An aspartate in a short loop between a strand and a helix marked the site on Coenzyme PQQ synthesis D, from Desulfovibrionaceae, that was the target for a 115-residue nanobody. All structures and binding effects described here were predicted by computation, and none was measured.

The target sequence, possibly one domain of the protein, was: MKLFKKKTKIAAPADRHAALAFVPVIPEGIRQSHETGGCVRLHYAAAPGRLAALVRGAAPVPRTLELDELGTAVWMLIDGRRPVSGIAQALAQRYKLHQSEAELSVSAFLRQLGRRGLIVLREP

The starting nanobody was: QVQLQESGGGLVQAGGSLRLSCAASGSISGIWIYTWYRQAPGKQREWVATMIDGIGKEYASSVEGRFTLSRDNAKNTVYLQMNSLKPEDTAVYYCNLRIGGRDYWGQGTQVTVSS

Backbone model:
């Protein structure tokens, strides 16, 4: 079973406002576990070349991303149905943030997950 | 403008521990991504661990369970706690800070693990 899906037709949106309407989706086969205290660990295989784009490893490298409390909260809001803006709204309400502040934080977080193949963005 | 200073390297017996520090001076808004790399003589630089401010931490499989990242916000310093050290961990350790597409590097600190 594959641990992640390649990015396909749904590339990064043209601008940040367009990105807010996209719907993050967790690919099939992403493995996760919970730490004591409820934070999530995500297990994935990194494509070679994140830092060494000029130097290539032959095989994907296993990695674990340990989310902190905020990262875990965002991860748990990814249901494959709500757009980025809706995730930001829920986060803003929960942590008493301004909507624009939440949108920036969620967008940055989702970009980091997308780079690792842990999510893909789907057009609404 | 940011400057980084690594410290905490040294000589330790196998099974021992060291704590590396990466102190950043300056203030720039944005997401701060701290990455530790290491390079042993004659080898390519190797990624060790990354702390993404406000998101989480990730570790190379070779150090997972033995190395732990932490942060002291009051001192603007990131730590790499290295436990159960092995001779294979011997290297110069470098701290990198990435903010807004810019990279800042320290000069490195030597870690030597004797058997």

Residues were numbered sequentially along each chain, without an antibody numbering scheme. In the starting model, the nanobody's CDR2 loop ran along the target strand leading to that aspartate, Asp68, and reached helical residues Phe109 and Arg116. CDR1 met the target's Gln112. From the nanobody framework, Trp47 rested against target Arg63, and Glu64 formed a salt bridge with target Arg41. Each candidate was made from, and compared with, the best design so far.

## Candidate 1

The CDR2 replacements p.Gly56Val and p.Lys57Leu together gave a large predicted loss. Gly56 had lightly brushed the target from Leu65 to Asp68, while Lys57 had made a backbone-to-backbone hydrogen bond with target Glu66. The variant could not be placed with confidence. Added bulk may have disturbed this close approach of the chains, though the two effects could not be separated.

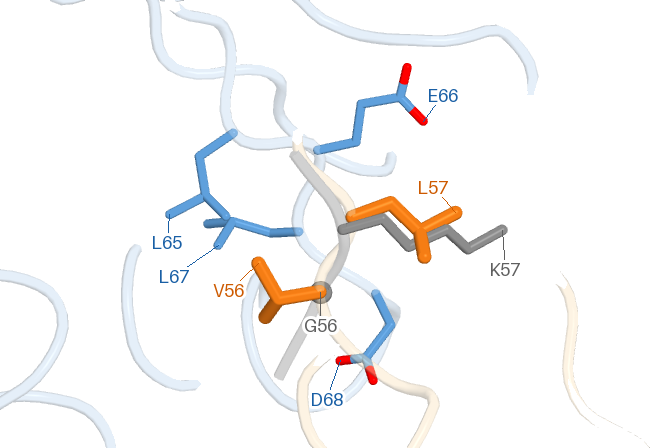
The p.Gly56Val and p.Lys57Leu variant is laid onto the earlier pose by target Leu65 to Asp68, with old side chains gray, new ones orange and target residues blue. Throughout, dashed lines are the polar contacts of just the one model drawn; the text follows the consensus of the predictions, so the two can differ.

## Candidate 2

With p.Ile52Ser in CDR2, predicted binding was much weaker. Ile52 had only grazed target Gln112 and Arg116, yet the serine variant had no reliable binding pose. Such light contacts did not explain the loss; the larger hydrophobic side chain may have supported the loop itself.

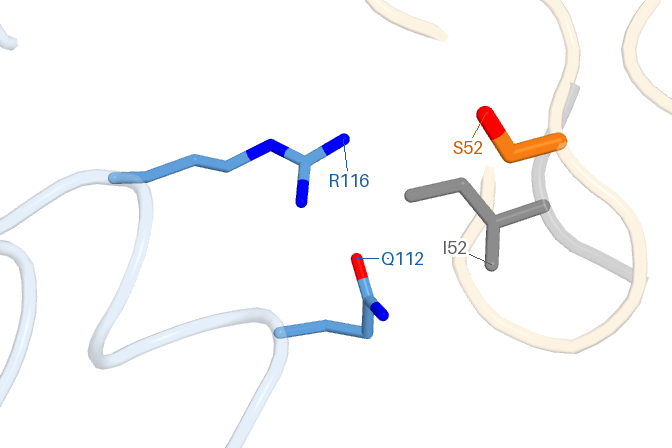
The p.Ile52Ser replacement is shown with target Gln112 and Arg116.

## Candidate 3

On its own, p.Gly56Ile was expected to hurt considerably. Glycine had skirted the target's Leu65 to Asp68 stretch, and isoleucine left the complex uncertain. Glycine needs little room and permits backbone angles that branched residues disfavor, and either property could have mattered here.

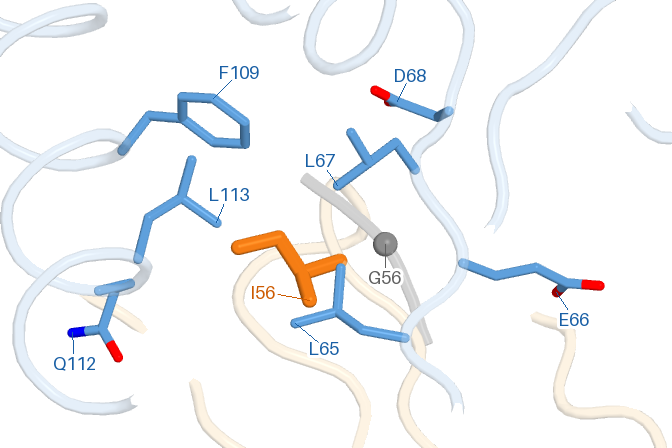
The p.Gly56Ile replacement appears with target Leu65 to Asp68, Phe109, Gln112 and Leu113.

## Candidate 4

The CDR2 replacement p.Tyr59Asp was computed to be strongly unfavorable. The tyrosine had lain against target Glu66, whereas no dependable arrangement emerged with aspartate. A short, negatively charged side chain was plausibly a poor neighbor for that glutamate, which already had the nanobody's acidic Glu64 close by.

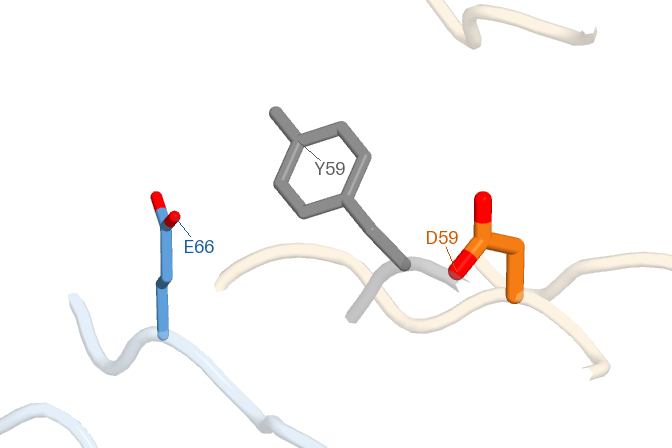
The p.Tyr59Asp replacement is drawn with target Glu66.

## Candidate 5

Combining p.Gly54Leu and p.Glu58Phe in CDR2 produced a predicted loss. Gly54 had made glancing contact with target Asp68, Leu70 and Gly71. Glu58 had hydrogen-bonded to target Tyr44, leaned on Leu65 and formed a salt bridge with Arg116. The variant's placement was uncertain. Phenylalanine could supply neither polar interaction, but the leucine may also have contributed.

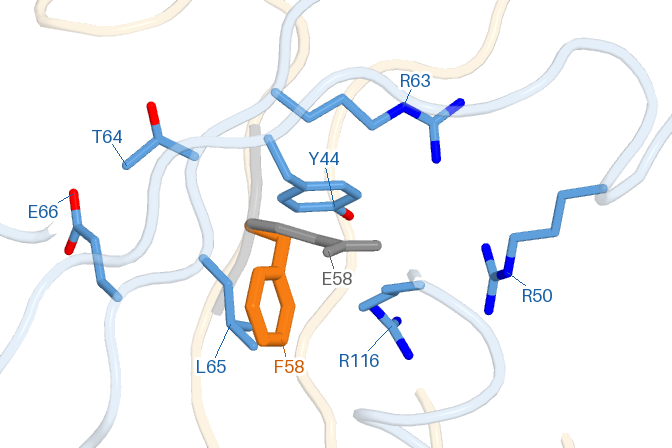
The p.Glu58Phe replacement, laid onto the earlier pose, is shown with target residues including Tyr44, Leu65 and Arg116.

## Candidate 6

A nanobody carrying p.Thr50Ile and p.Gly54Leu was expected to be a much weaker binder. Thr50 in CDR2 had made no consistent contact with the target, and Gly54 had sat just beside the target's Asp68 loop. No convincing complex remained. Leucine might have crowded that loop, or isoleucine might have altered CDR2 from within.

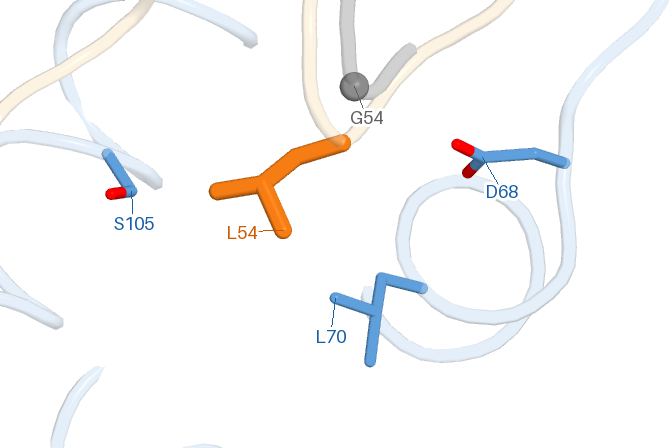
The p.Gly54Leu replacement is shown with target Asp68, Leu70 and Ser105.

## Candidate 7

Predicted binding was far weaker with p.Gly56Lys and p.Lys57His. The original pair had followed the target strand, with Lys57 bonded to the backbone of Glu66, and the new pair gave no trustworthy pose. A positive charge at position 56 might seem suited to target Glu66 and Asp68, but any attraction was apparently outweighed in this combination.

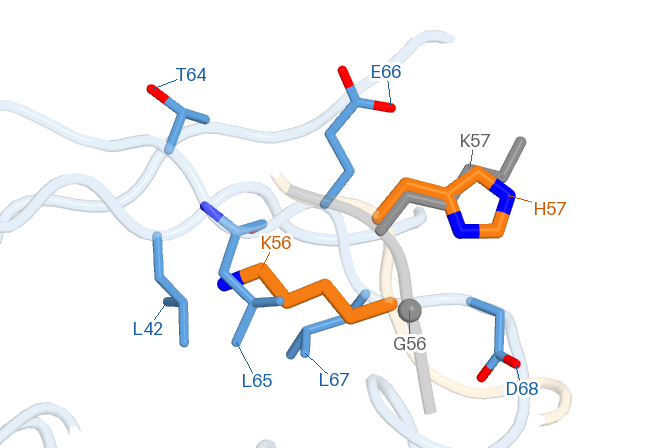
The p.Gly56Lys and p.Lys57His variant is laid onto the earlier pose with target Leu42 and Thr64 to Asp68.

## Candidate 8

The single replacement p.Lys57Phe brought a large predicted loss, and the model no longer settled on a pose. Lysine's hydrogen bond to target Glu66 had used backbone atoms, which phenylalanine also has, so that contact did not explain the result. A flexible, positive side chain may have suited the acidic surroundings better than an aromatic ring.

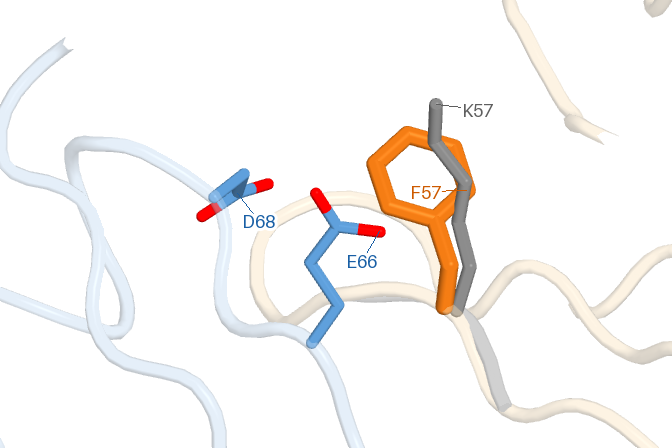
The p.Lys57Phe replacement appears with target Glu66 and Asp68.

## Candidate 9

The replacement p.Ile52Val was expected to hurt greatly. Valine kept isoleucine's branching and hydrophobicity with one carbon fewer, yet the light contact with target Gln112 and Arg116 gave way to an uncertain complex. Together with the serine result, this suggested a need for isoleucine's full size, for reasons the contacts did not reveal.

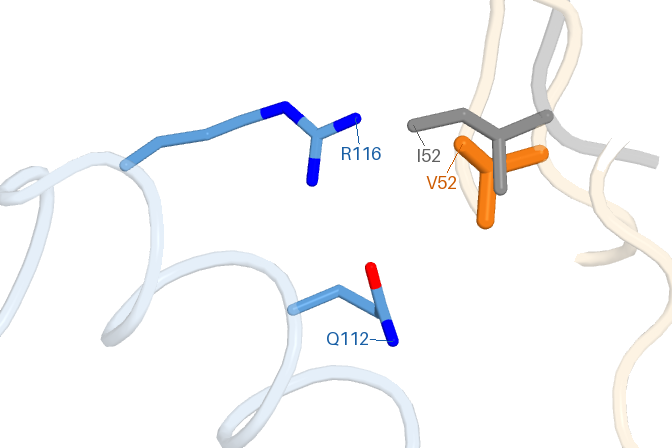
The p.Ile52Val replacement is drawn with target Gln112 and Arg116.

## Candidate 10

Together, p.Gly54Leu and p.Gly56Arg were computed to be highly unfavorable. Both glycines had lain near target Asp68, flanking the nanobody's Ile55, which bonded to that residue through its backbone. The variant could not be positioned reliably. Large side chains on both flanks may have prevented this backbone fit, although their separate shares were unknown.

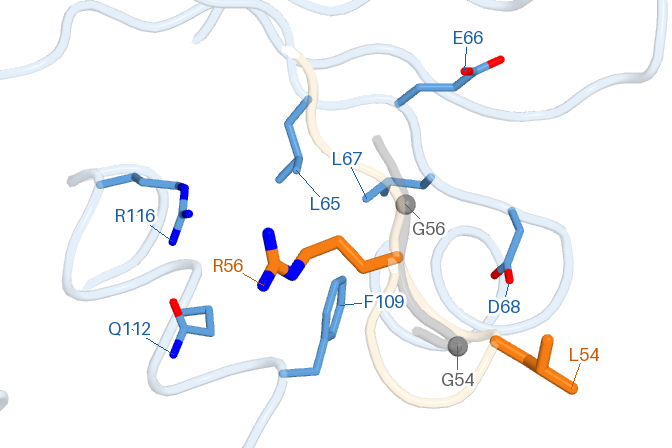
The p.Gly56Arg and p.Gly54Leu replacements are shown with target Leu65 to Asp68, Phe109, Gln112 and Arg116.

## Candidate 11

Predicted binding was weaker with p.Glu58Thr. Glutamate had linked target Tyr44, Leu65 and Arg116, and with threonine the pose became doubtful. Threonine can form hydrogen bonds, but it is shorter and uncharged, so the loss probably reflected reduced reach and the missing salt bridge.

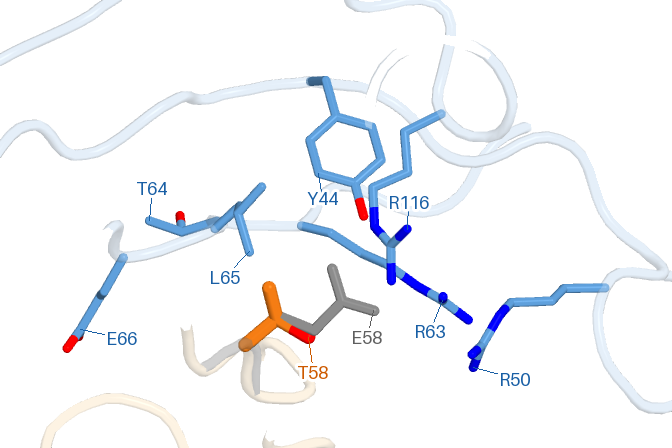
The p.Glu58Thr variant is laid onto the earlier pose with target residues including Tyr44, Leu65 and Arg116.

## Candidate 12

In CDR1, p.Ile33Phe led to a large predicted loss. Ile33 had rested against the target's helical Gln112, while the phenylalanine variant lacked a well-defined pose. The rigid ring may have been too large for the space beside that helix.

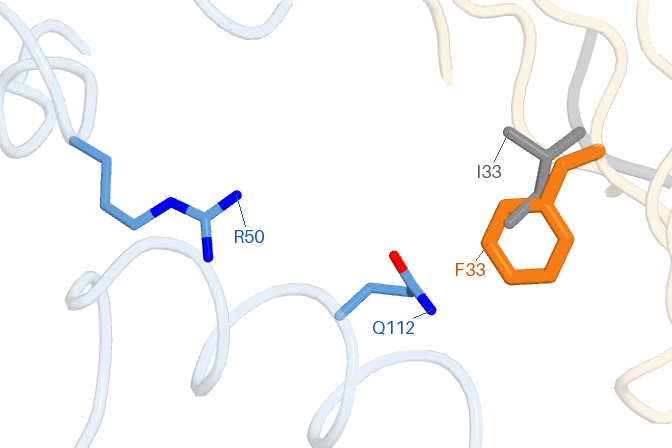
The p.Ile33Phe replacement appears with target Arg50 and Gln112.

## Candidate 13

The replacement p.Tyr59Gln left predicted binding essentially unchanged. Glutamine gave up tyrosine's contact with target Glu66 and merely brushed Thr64. Elsewhere, the nanobody's Ile55 gained contact with target Gln112, its Lys57 settled against Glu66, and its Glu64 no longer sat near that like charge. These shifts may have offset the lost ring, which thus seemed dispensable. The starting nanobody remained the best design so far.

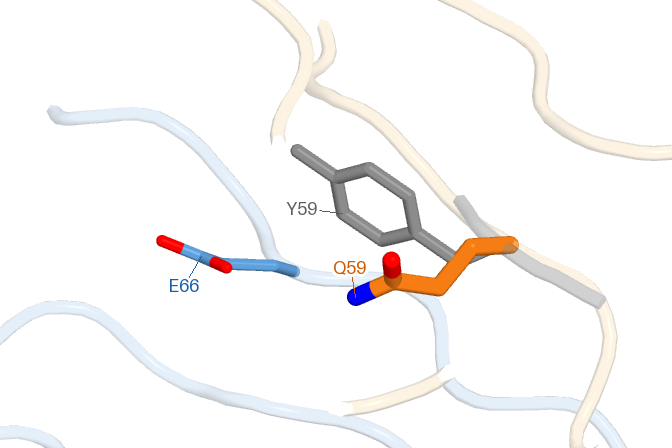
The p.Tyr59Gln replacement is drawn with target Glu66.

## Candidate 14

In CDR2, p.Ile55Arg led to a large predicted gain. Arginine retained isoleucine's backbone hydrogen bonds with target Asp68 and its contact with Phe109. It also lay against target Leu70 and Gly71 and hydrogen-bonded to Ser105, while the nanobody's Ile31 and Ile52 gained contact with Phe109. The long side chain and its polar tip apparently extended the interface without disturbing the backbone pairing. Arg55 was carried forward in the new best design so far.

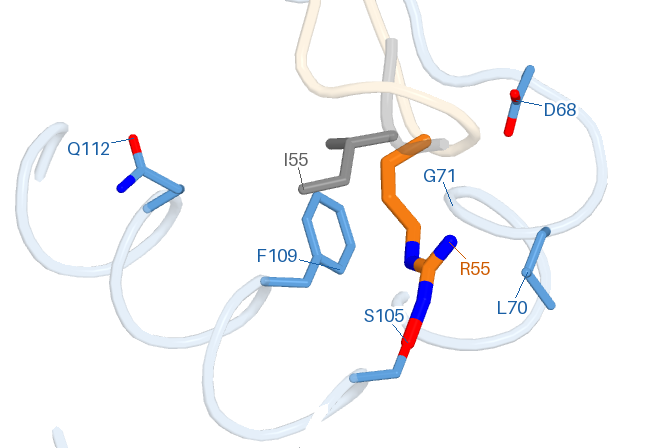
The p.Ile55Arg replacement is shown with target Asp68, Leu70, Gly71, Ser105, Phe109 and Gln112.

## Candidate 15

Added to the Arg55 design, p.Lys57Leu was expected to hurt severely. Lys57 had still paired with the backbone of target Glu66, and the leucine variant had no credible pose. As with phenylalanine, that bond did not account for the side-chain preference. Both results were consistent with hydrophobic residues being unsuited to this acidic part of the target.

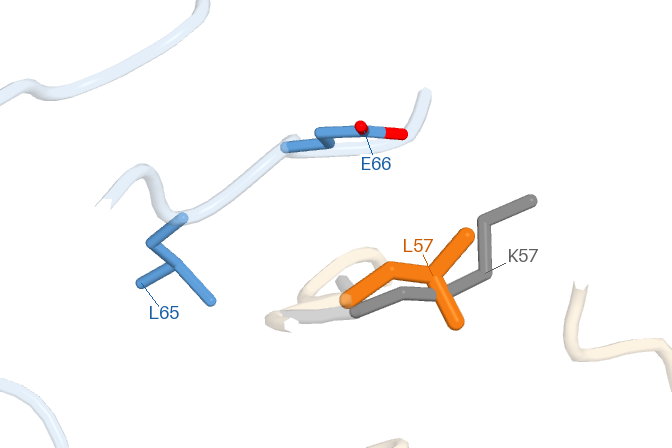
The p.Lys57Leu variant is laid onto the earlier pose with target Leu65 and Glu66.

## Candidate 16

The p.Glu58Met variant was expected to be a far weaker binder, and its placement was unresolved. Methionine had the length to preserve glutamate's contact with target Leu65, but no carboxylate for Tyr44 and Arg116. Alongside the threonine result, this suggested that neither reach nor polarity alone was enough.

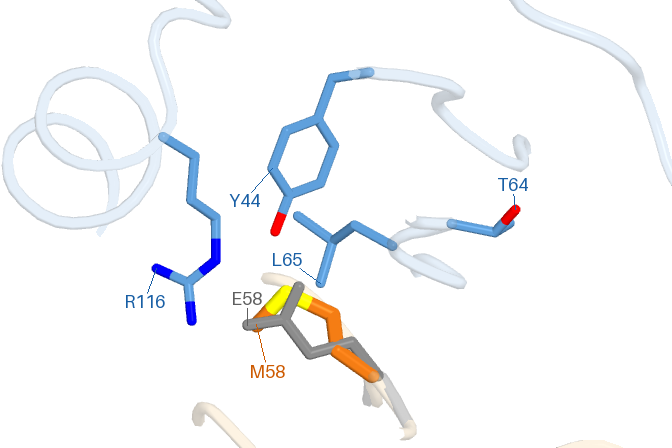
The p.Glu58Met variant is laid onto the earlier pose with target Tyr44, Thr64, Leu65 and Arg116.

## Candidate 17

Pairing p.Arg55Ile with p.Tyr59Asn was computed to be very unfavorable. The reversion removed the arginine that had reached target Leu70, Gly71 and Ser105, whereas Tyr59 had by then only skimmed Thr64 and Glu66. No secure pose was found. Because the starting nanobody had been placed with Ile55, asparagine probably contributed as well; like aspartate, it may have been too short for position 59.

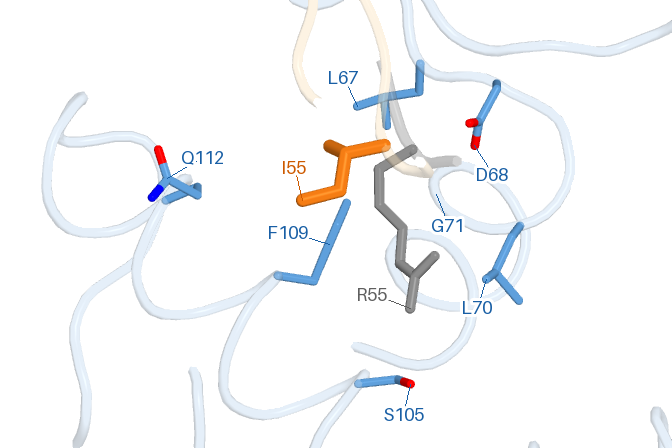
The p.Arg55Ile replacement appears with target residues including Asp68, Leu70, Ser105 and Phe109.

## Candidate 18

Pairing p.Ile31Gly with p.Arg55Val was computed to be favorable. In CDR1, Ile31 had lain against target Ser105, Ala108 and Phe109, and glycine made no lasting contact. Valine gave up arginine's reach to target Leu70, Gly71 and Ser105, but nestled against Leu65, Phe109 and Gln112 and kept the backbone bonds with Asp68. The nanobody's Gly54 gained a backbone hydrogen bond to Asp68, while Ile33 lost contact with target Gln112 and Ile52 with Phe109.

Smaller side chains may have let CDR2 seat more snugly, although neither replacement could be credited alone. Gly31 and Val55 were both carried forward in the new best design so far.

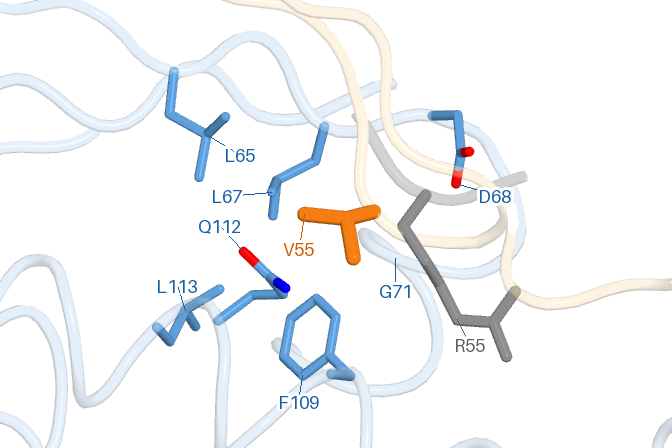
The p.Arg55Val replacement is drawn with target residues including Leu65, Asp68, Phe109 and Gln112.

## Candidate 19

With p.Gly56Ser and p.Glu58Tyr, predicted binding was much weaker. Gly56 had still grazed target Leu65 to Asp68, and Glu58 had engaged Tyr44, Leu65 and Arg116. The variant's binding mode was uncertain. Tyrosine could not replace the salt bridge, and even serine may have been too large at position 56, but their effects were not separable.

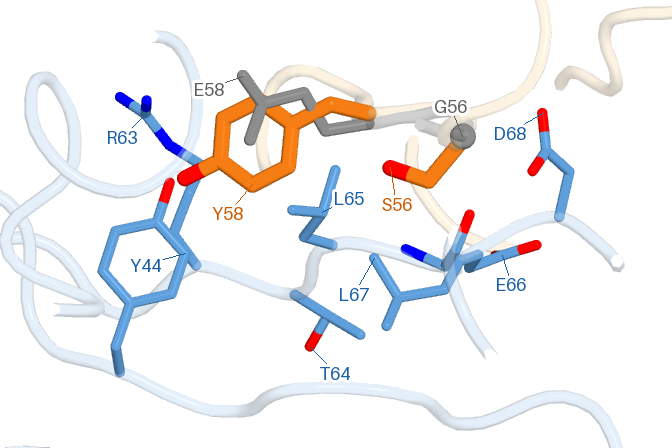
The p.Glu58Tyr and p.Gly56Ser variant is laid onto the earlier pose with target Tyr44 and Arg63 to Asp68.

## Final design and preferences of the target

Candidate 18 was the best design overall. It differed from the start by p.Ile31Gly and p.Ile55Val, had a confidently modelled interface, and was expected to be a much stronger binder.

Its sequence was: QVQLQESGGGLVQAGGSLRLSCAASGSISGGWIYTWYRQAPGKQREWVATMIDGVGKEYASSVEGRFTLSRDNAKNTVYLQMNSLKPEDTAVYYCNLRIGGRDYWGQGTQVTVSS

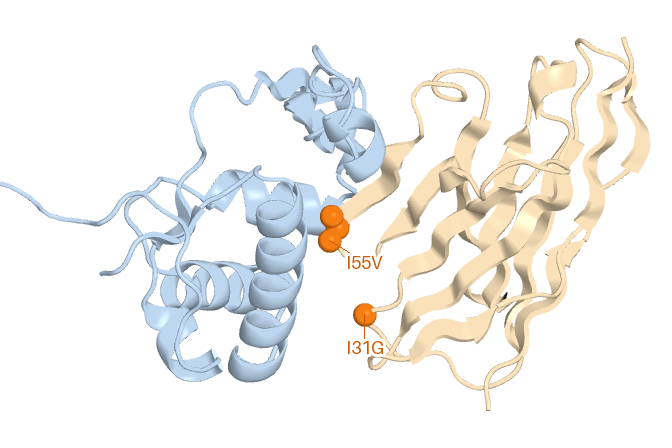
The whole final complex is shown with the target pale blue, the nanobody pale orange and side chains differing from the start as orange spheres.

The predictions favored a CDR2 backbone held close to the target, with Gly54 and Val55 bonded to target Asp68 and Lys57 to Glu66. Among side chains, they favored glutamate at nanobody position 58, meeting target Tyr44 and Arg116, along with isoleucine at 52, glycine at 56 and lysine at 57. Position 55 offered room for improvement, either with arginine reaching target Ser105 or, better still when accompanied by Gly31, with compact valine against target Leu65, Phe109 and Gln112. Framework contacts from Trp47 to target Arg63 and from Glu64 to target Arg41 persisted, but those positions were never varied.

The predictions argued against uncharged residues at nanobody position 58, hydrophobic ones at 57, smaller ones at 52, added bulk at 56 and phenylalanine at 33. Position 59 accepted tyrosine or glutamine, but not aspartate and probably not asparagine. Leucine at 54 appeared only in unfavorable combinations, so the preference for glycine there was less certain.